The target is large ribosomal subunit protein bL12c.

Target sequence: MTEKISTLIDELKTLTLLEAAELVKAIEETFDVDASAGGGVMMMSGGTTTSEENASGEEKTEFDVSLDEVPKDKKISILKIVRSLTELGLKEAKEVVENTPKVIQEGLTKSAAEEAKKVLEEAGAVVTLK

Starting antibody Fv, numbered sequentially along each chain: VH: EVQLVQSGPELKKPGASVKVSCKASGYTFTVYLMNWVRQAPGQGLEWMGWISANKGTPTYADDFKGRFVFSLDTSVSTAYLQISSLKAEDTAVYYCERSGFDSNWGQGTLVTVSS VL: DIQVTQSPSSLSASVGDRVTITCITSTDEDSLINWYQQKPGKVPKLLISGDDDLQPGVPSRFSGSGSGTDFTLTISSLQPEDVATYYCLQLGDNTLTFGQGTKVEIK

A model of the two together, with the target as the first chain:
Amino acid sequence: MTEKISTLIDELKTLTLLEAAELVKAIEETFDVDASAGGGVMMMSGGTTTSEENASGEEKTEFDVSLDEVPKDKKISILKIVRSLTELGLKEAKEVVENTPKVIQEGLTKSAAEEAKKVLEEAGAVVTLK
Amino acid sequence: EVQLVQSGPELKKPGASVKVSCKASGYTFTVYLMNWVRQAPGQGLEWMGWISANKGTPTYADDFKGRFVFSLDTSVSTAYLQISSLKAEDTAVYYCERSGFDSNWGQGTLVTVSS
Amino acid sequence: DIQVTQSPSSLSASVGDRVTITCITSTDEDSLINWYQQKPGKVPKLLISGDDDLQPGVPSRFSGSGSGTDFTLTISSLQPEDVATYYCLQLGDNTLTFGQGTKVEIK
Repeated sequence: MTEKISTLIDELKTLTLLEAAELVKAIEETFDVDASAGGGVMMMSGGTTTSEENASGEEKTEFDVSLDEVPKDKKISILKIVRSLTELGLKEAKEVVENTPKVIQEGLTKSAAEEAKKVLEEAGAVVTLK
Repeated sequence: EVQLVQSGPELKKPGASVKVSCKASGYTFTVYLMNWVRQAPGQGLEWMGWISANKGTPTYADDFKGRFVFSLDTSVSTAYLQISSLKAEDTAVYYCERSGFDSNWGQGTLVTVSS
Repeated sequence: DIQVTQSPSSLSASVGDRVTITCITSTDEDSLINWYQQKPGKVPKLLISGDDDLQPGVPSRFSGSGSGTDFTLTISSLQPEDVATYYCLQLGDNTLTFGQGTKVEIK
């Protein structure tokens, strides 16, 4: 934490409730952010409440992890994760990260696939389980 | 929290075999590669190789192709290192290590080979 | 065979000194380098991963730099708790290779 950040925190601690409200408003205007959009319960529409057709209990037991998108500024970070999850060499891992979409792991259990997806997404990747 | 707990120290005679275990917890075992690293007394670290926990396929560094065998038992989230035909120069601490964004090491297993 | 030459093999410095440790790889290709700290009697600890990423909880006096075949770990102001052996690890194409280690002591 830099000296600037520490100083800002100290200043924020001194604000009255009114001043804090004004700061929030100014931040919204400065960044053109509308906090009044509010958090209602967001529901997916499109007939999901009555869809019974595919609830037959067809459950996958094996999943593939597909690396679908890698942001340009996150390539190195995602490369390191790919190297920890796979047997790919450095050159192969670079090629995968640069030529998405690519399946990088196959035949994982649901829990393993979800963890692989989670760690790749935390690094900034877009990941699909297939 | 991620933990790698290794089996206890071993005292062996030349020519014997040893099997070191590394039990993983705190993460999904089959997601990550598992590395094995050796450190002889007073010496530096040596990468021995890795094993793919999802495929069960090992990769060995050149100096460790032969008497060293990596294996897994995914039902108990455990990796194994087996060393056959033990030699005095195999005396070392053996570590398992899970790499990734972070790095987690087992506590090490001292294998002593003495006549 | 990939070789990693780490220098110096040992050094002794005063508290507050700037310390640099170098790691030179034998490959012509760009590499990623991890840096590890091993205190006496302890397991190794990752300090810096590949692209100079300082691990959480590692003091900011540690930094990594370099590219190609030449890489450096820097301790900007040596502290007593930094007494340890430091290792670089080259993340090669199909192999990983540790440097020989650098033992850091306080004068």

All structures and binding outcomes here are computed, and none has been measured.

## Variant 1

What does light N94Y, in CDR-L3, do to the starting design? It is predicted to improve binding greatly and becomes the incumbent. The asparagine only grazes target Gly89, whereas the tyrosine rests against target Leu88 and Gly89 and hydrogen-bonds to the Gly89 backbone and to Glu92. A ring with a polar tip seems well suited to this loop and the adjoining helix.

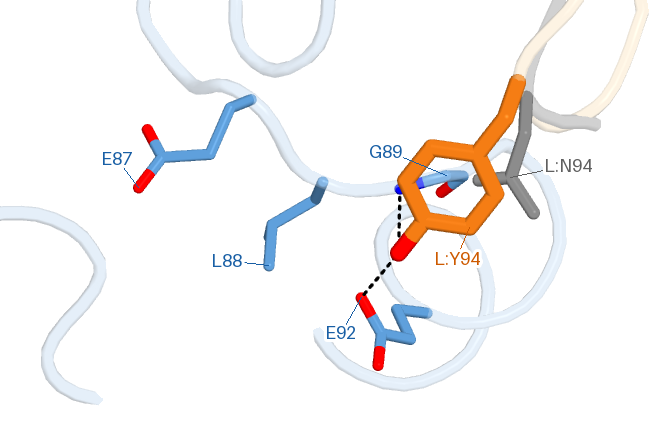
Light N94Y near target Leu88, Gly89 and Glu92, with the old side chain overlaid in gray, the new one orange and the target blue. The close-ups each come from a single predicted structure, whose polar contacts are dashed; some don't hold up in repeat predictions, and the text doesn't count them.

## Variant 2

How does heavy L33P/F101V with light G50D/D53A fare? Predicted binding is severely impaired, and no reliable pose emerges. In the incumbent, heavy Leu33 makes a backbone hydrogen bond with target Ser84, and light Asp53 a salt bridge with target Lys80. Proline lacks a backbone NH and alanine a charge, so either could contribute.

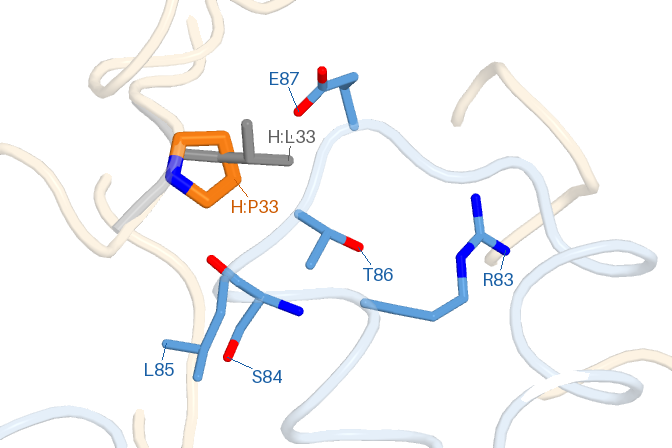
Heavy L33P overlaid on the earlier pose, beside target Ser84 and Thr86.

## Variant 3

What follows from heavy L33A/F101N? The pair is predicted to impair binding greatly. Heavy Ala33 keeps the backbone bond to target Ser84 but gives up leucine's contact with Thr86. Heavy Asn101, in CDR-H3, reaches target Ile81, yet light Leu32 and Ser49 lose hold of target Lys80. Neither replacement can be blamed separately.

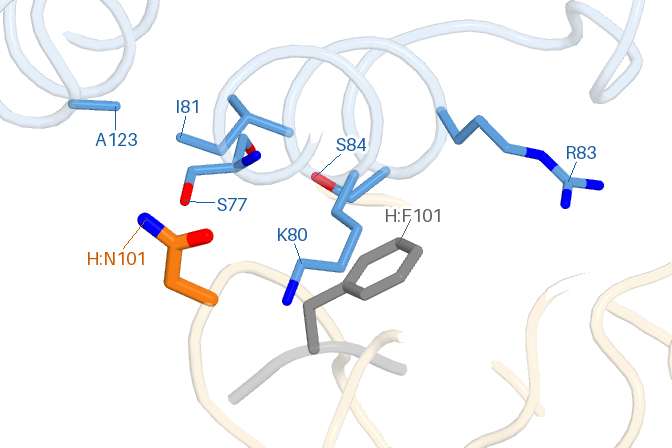
Heavy F101N among target Lys80, Ile81 and Ser84.

## Variant 4

How does heavy Y27R/W50F/F101T with light D93S compare? Modelled binding is far weaker. Light Asp93 hydrogen-bonds to target Arg83 and the backbone of Leu90 and Lys91, while serine keeps only the backbone-to-backbone bond with Leu90. Heavy Thr28 also loses its hydrogen bonds to target Glu115. These losses may outweigh the new contacts of heavy Phe50 and Thr101.

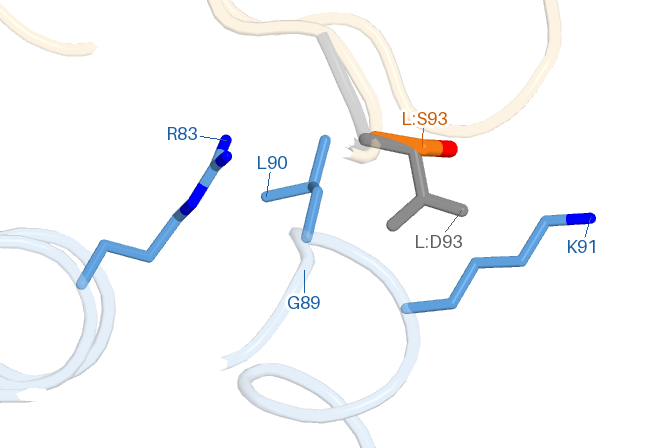
Light D93S beside target Arg83, Leu90 and Lys91.

## Variant 5

What about heavy S99D alone? It is predicted to impair binding severely, leaving no dependable pose. Heavy Ser99, in CDR-H3, sits against target Ser84, and that spot probably cannot accommodate a larger, charged side chain.

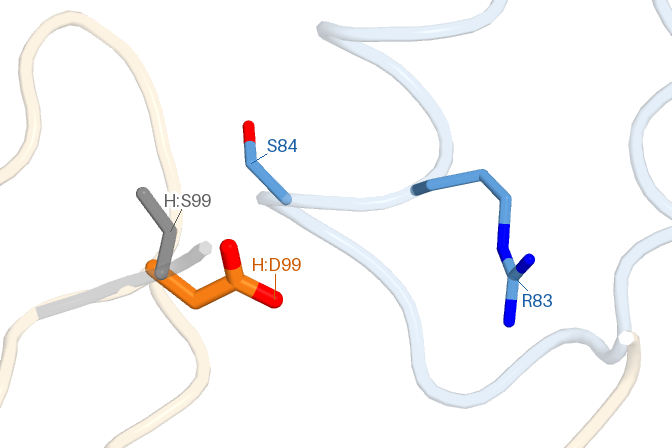
Heavy S99D overlaid on the earlier pose, near target Arg83 and Ser84.

## Variant 6

What happens with heavy Y32F/L33Y and light S31V/D93T? Predicted binding drops steeply, and the complex cannot be placed with confidence. The replacements alter heavy-chain contacts with target Ser84, Leu85 and Thr86 and remove the light Asp93 carboxylate, so the cause stays unresolved.

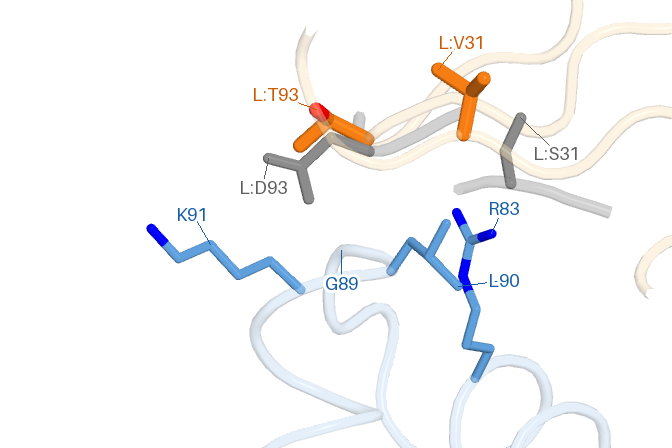
Light S31V/D93T near target Gly89, Leu90 and Lys91.

## Variant 7

What is the effect of heavy L33K, in CDR-H1? It is predicted to impair binding greatly. The lysine adds hydrogen bonds to the backbone of target Arg83 and Thr86, but heavy Lys55 loses its salt bridge with target Glu87, and light Leu32 and Tyr94 lose contact with target Lys80 and Leu88, respectively. The long, charged side chain may gain its bonds by unsettling the wider interface.

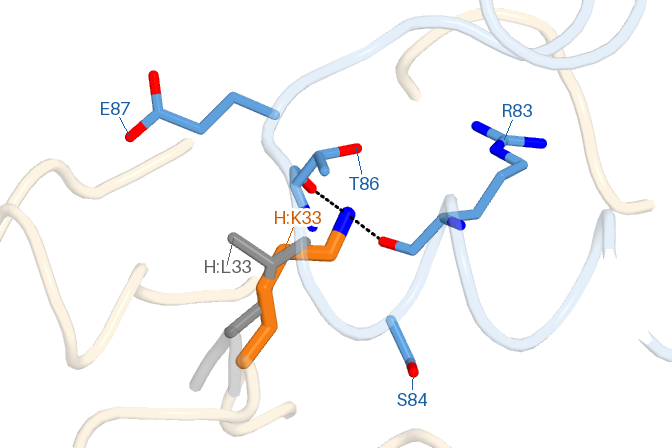
Heavy L33K beside target Arg83, Ser84 and Thr86.

## Variant 8

How does heavy L33E with light L32D perform? Computed binding is much poorer, with no trustworthy pose. The leucines lie against target Thr86 and Lys80, respectively. Putting acids in their place may bury charge unfavorably, even with a lysine nearby.

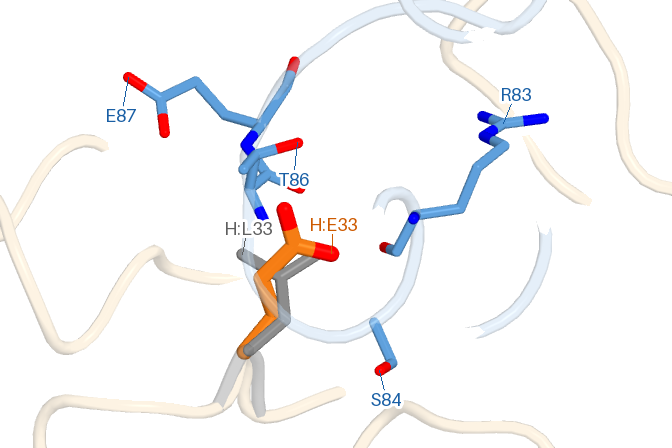
Heavy L33E overlaid on the earlier pose, near target Ser84, Thr86 and Glu87.

## Variant 9

What comes of heavy F101I with light L32Q/D93Y/Y94L? A large impairment of binding is predicted. Light Tyr93 touches target Gly89 but makes none of aspartate's hydrogen bonds, and light Leu94 cannot supply tyrosine's bonds to target Gly89 and Glu92. Heavy Ile101 gains contact with target Lys80 and light Gln32 shifts to target Leu90, apparently too little to compensate.

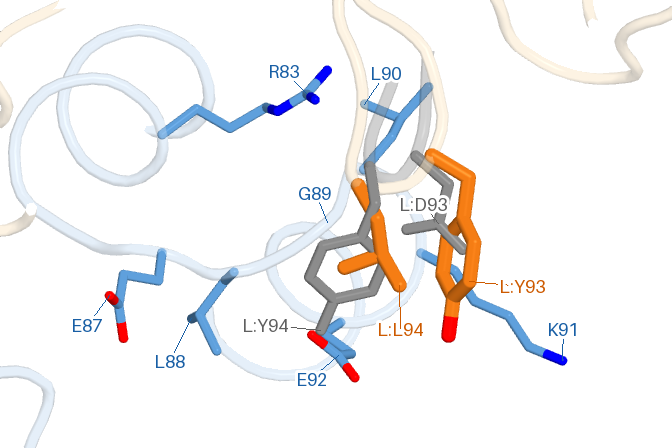
Light D93Y/Y94L along target Gly89, Leu90, Lys91 and Glu92.

## Variant 10

Where does heavy Y32N/N54D leave the design? It is predicted to impair binding sharply, and the pose becomes uncertain. Heavy position 32 gives up the ring that rests on target Leu85, while position 54, in CDR-H2, brings a negative charge near target Glu106. Either could be costly.

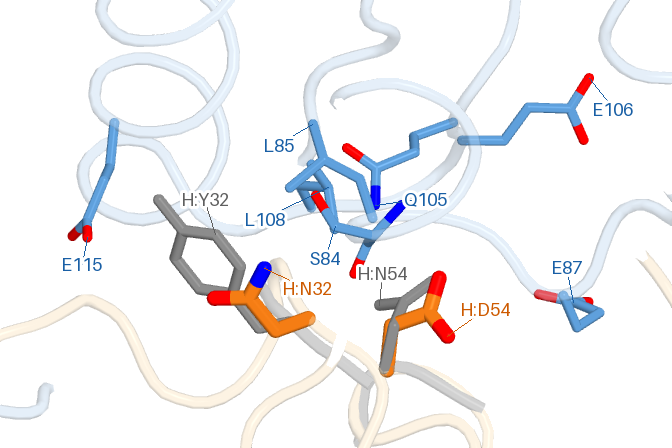
Heavy Y32N/N54D overlaid on the earlier pose, near target Leu85, Glu106 and Leu108.

## Variant 11

What does light D53R/G92L/D93L/Y94K do? Modelled binding suffers badly, and no convincing pose is found. Light position 53 now repeats the charge of its former partner, target Lys80, and CDR-L3 loses the side chains that hydrogen-bond to target Leu90 through Glu92. Both are plausible causes.

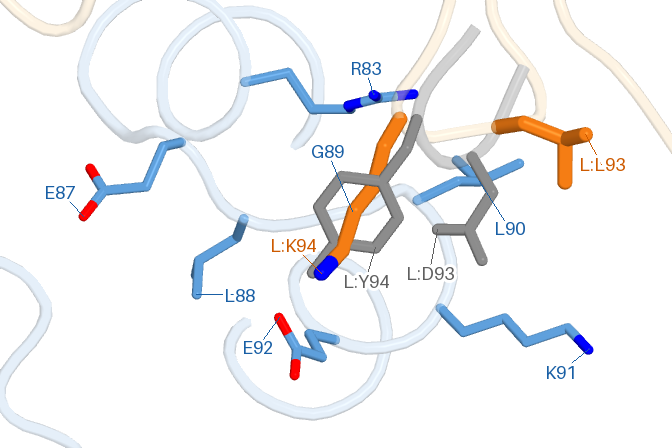
Light D93L/Y94K overlaid on the earlier pose, along target Gly89 through Glu92.

## Variant 12

How does heavy T28I/F101L measure up? It is predicted to improve binding, and both replacements join the incumbent. Heavy Ile28 trades threonine's hydrogen bonds to target Glu115 for packing along Ser111, Ala112 and Glu115, and heavy Tyr32 now bonds to that glutamate. Heavy Leu101 lies against target Lys80 and Ile81, where phenylalanine had no stable contact. Better nonpolar fit on these helices is the likely reason, though the credit cannot be divided.

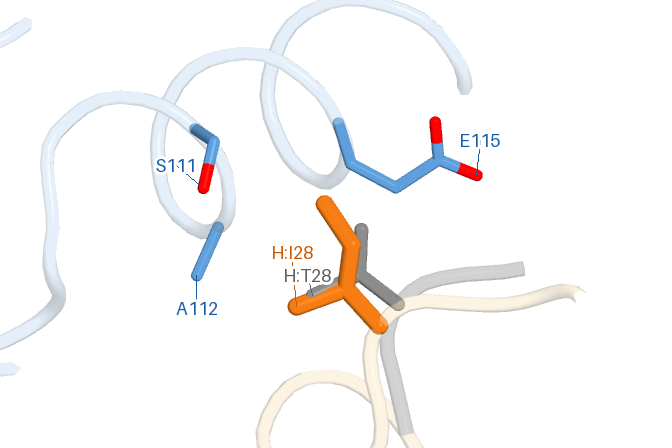
Heavy T28I against target Ser111, Ala112 and Glu115.

## Variant 13

What results from heavy L33N/N54R/S99A with light L91E? The set is predicted to improve binding and becomes the incumbent. Heavy Asn33 hydrogen-bonds to the backbone of target Arg83, Ser84 and Thr86, where a helix ends. Light Glu91 forms salt bridges with target Lys80 and Arg83, where leucine offered only a backbone bond to Arg83.

Heavy Arg54 keeps the bond to the target Glu106 backbone and adds contact with Leu108, while heavy Ala99 stays against target Ser84 without serine's hydrogen bond. Together the gains appear to outweigh losses such as the bridge from light Asp53 to target Lys80.

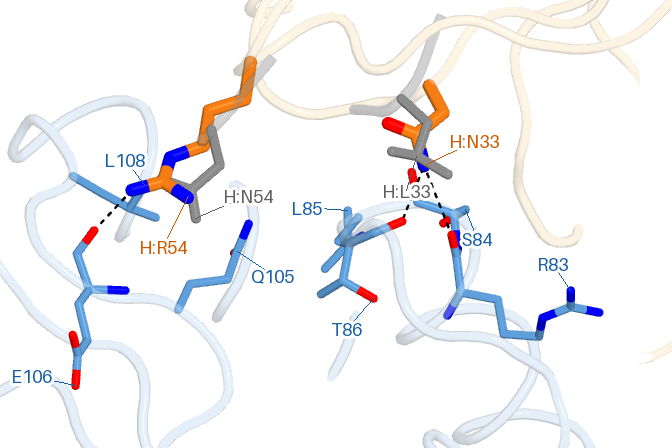
Heavy L33N/N54R near target Arg83, Ser84, Thr86, Glu106 and Leu108.

## Variant 14

What does heavy N33G change? Binding is predicted to be greatly impaired. Glycine only brushes target Ser84, the hydrogen bonds at this position vanish, and heavy Arg54 leaves target Leu108. This single replacement suggests that the asparagine anchors the incumbent. Since lysine also bonds here yet fares poorly, compact size and neutrality probably matter too.

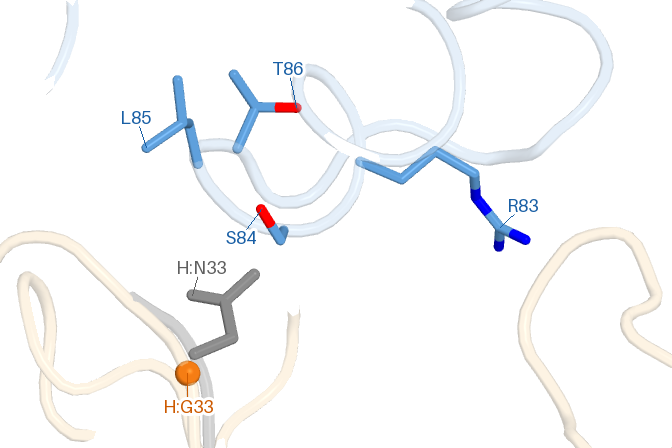
Heavy N33G beside target Arg83, Ser84 and Thr86.

## Variant 15

How does heavy Y32D with light G50N/D93N/Y94A turn out? Predicted binding falls a long way, with no credible pose. Both tyrosines that hydrogen-bond to target glutamates, Glu115 and Glu92, are removed, and heavy Asp32 may repel Glu115. Individual effects cannot be separated.

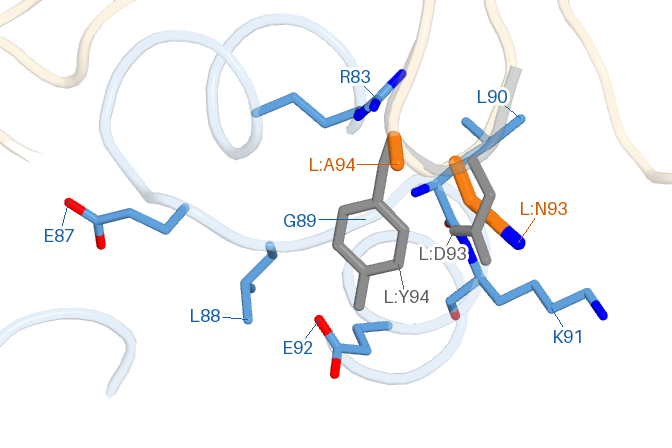
Light D93N/Y94A overlaid on the earlier pose, along target Gly89 through Glu92.

## Variant 16

What does heavy Y32N do by itself? It is predicted to impair binding, though not drastically. The tyrosine spans target Leu85 and Glu115 and hydrogen-bonds to the latter, whereas asparagine merely skims Ser84 and Leu85. It seems too short to bridge the two helices.

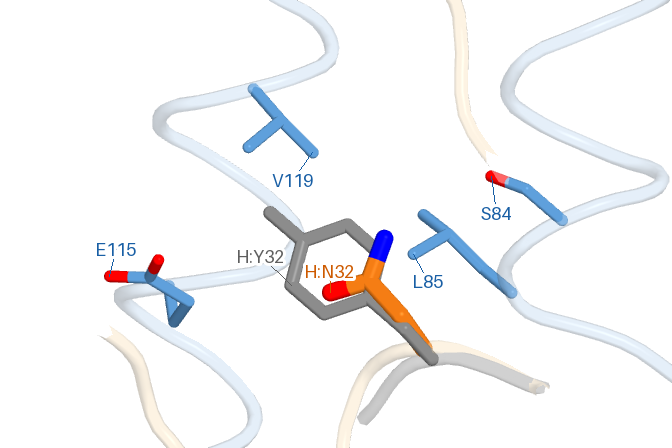
Heavy Y32N near target Ser84, Leu85 and Glu115.

## Variant 17

How does heavy Y32I/L101F with light G50P/E91K fare? It is predicted to impair binding greatly. Heavy Ile32 loses the hold on target Glu115, and light Lys91 puts a positive charge where glutamate bridged target Lys80 and Arg83. Heavy Phe101 shifts from target Ser77 and Lys80 toward Ser84 and Val119. Light Pro50 gains packing on target Ile76 and Lys80, but light Leu32 loses both contacts. Charge reversal is a likely contributor, though it is not tested alone.

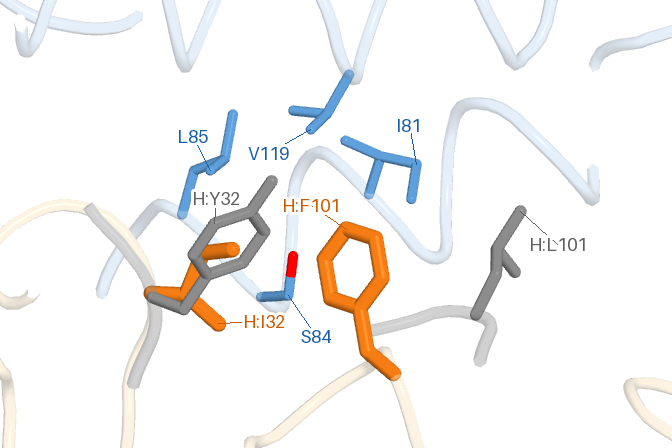
Heavy Y32I/L101F, with the old binder overlaid, near target Ile81, Ser84, Leu85 and Val119.

## What the target wants

The best design is variant 13, which carries heavy T28I/L33N/N54R/S99A/F101L and light L91E/N94Y. It is predicted to bind far better than the start, with a confidently modelled interface.

Final sequence: VH: EVQLVQSGPELKKPGASVKVSCKASGYIFTVYNMNWVRQAPGQGLEWMGWISARKGTPTYADDFKGRFVFSLDTSVSTAYLQISSLKAEDTAVYYCERAGLDSNWGQGTLVTVSS VL: DIQVTQSPSSLSASVGDRVTITCITSTDEDSLINWYQQKPGKVPKLLISGDDDLQPGVPSRFSGSGSGTDFTLTISSLQPEDVATYYCLQEGDYTLTFGQGTKVEIK

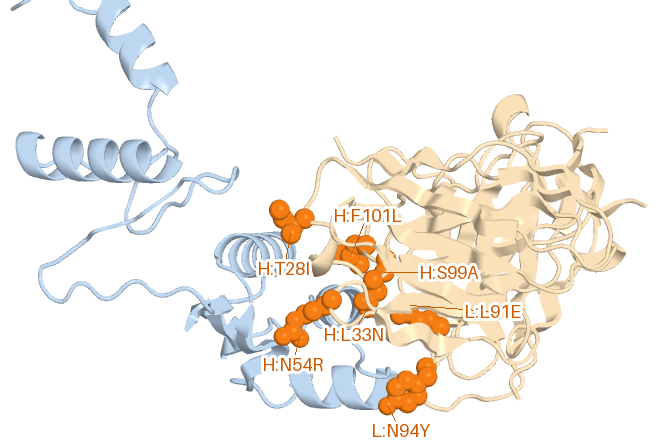
The final complex, with the target pale blue, the binder pale orange and side chains that differ from the start as orange spheres.

The predictions favor a compact, neutral hydrogen-bonding residue, asparagine, at heavy 33 against the backbone of target Arg83 to Thr86, and a small uncharged residue at heavy 99. They favor tyrosines at heavy 32 and light 94, where each ring packs and each hydroxyl can reach a target glutamate.

With less certainty, because these positions change only in combinations, they favor glutamate at light 91 facing target Lys80 and Arg83, aspartate at light 93 by target Leu90 and Lys91, isoleucine at heavy 28 and leucine at heavy 101 on the helices, and arginine at heavy 54 by the target strand.

They argue against lysine or glycine at heavy 33, aspartate at heavy 99, shortening heavy Tyr32 and, more tentatively, positive charge facing target Lys80.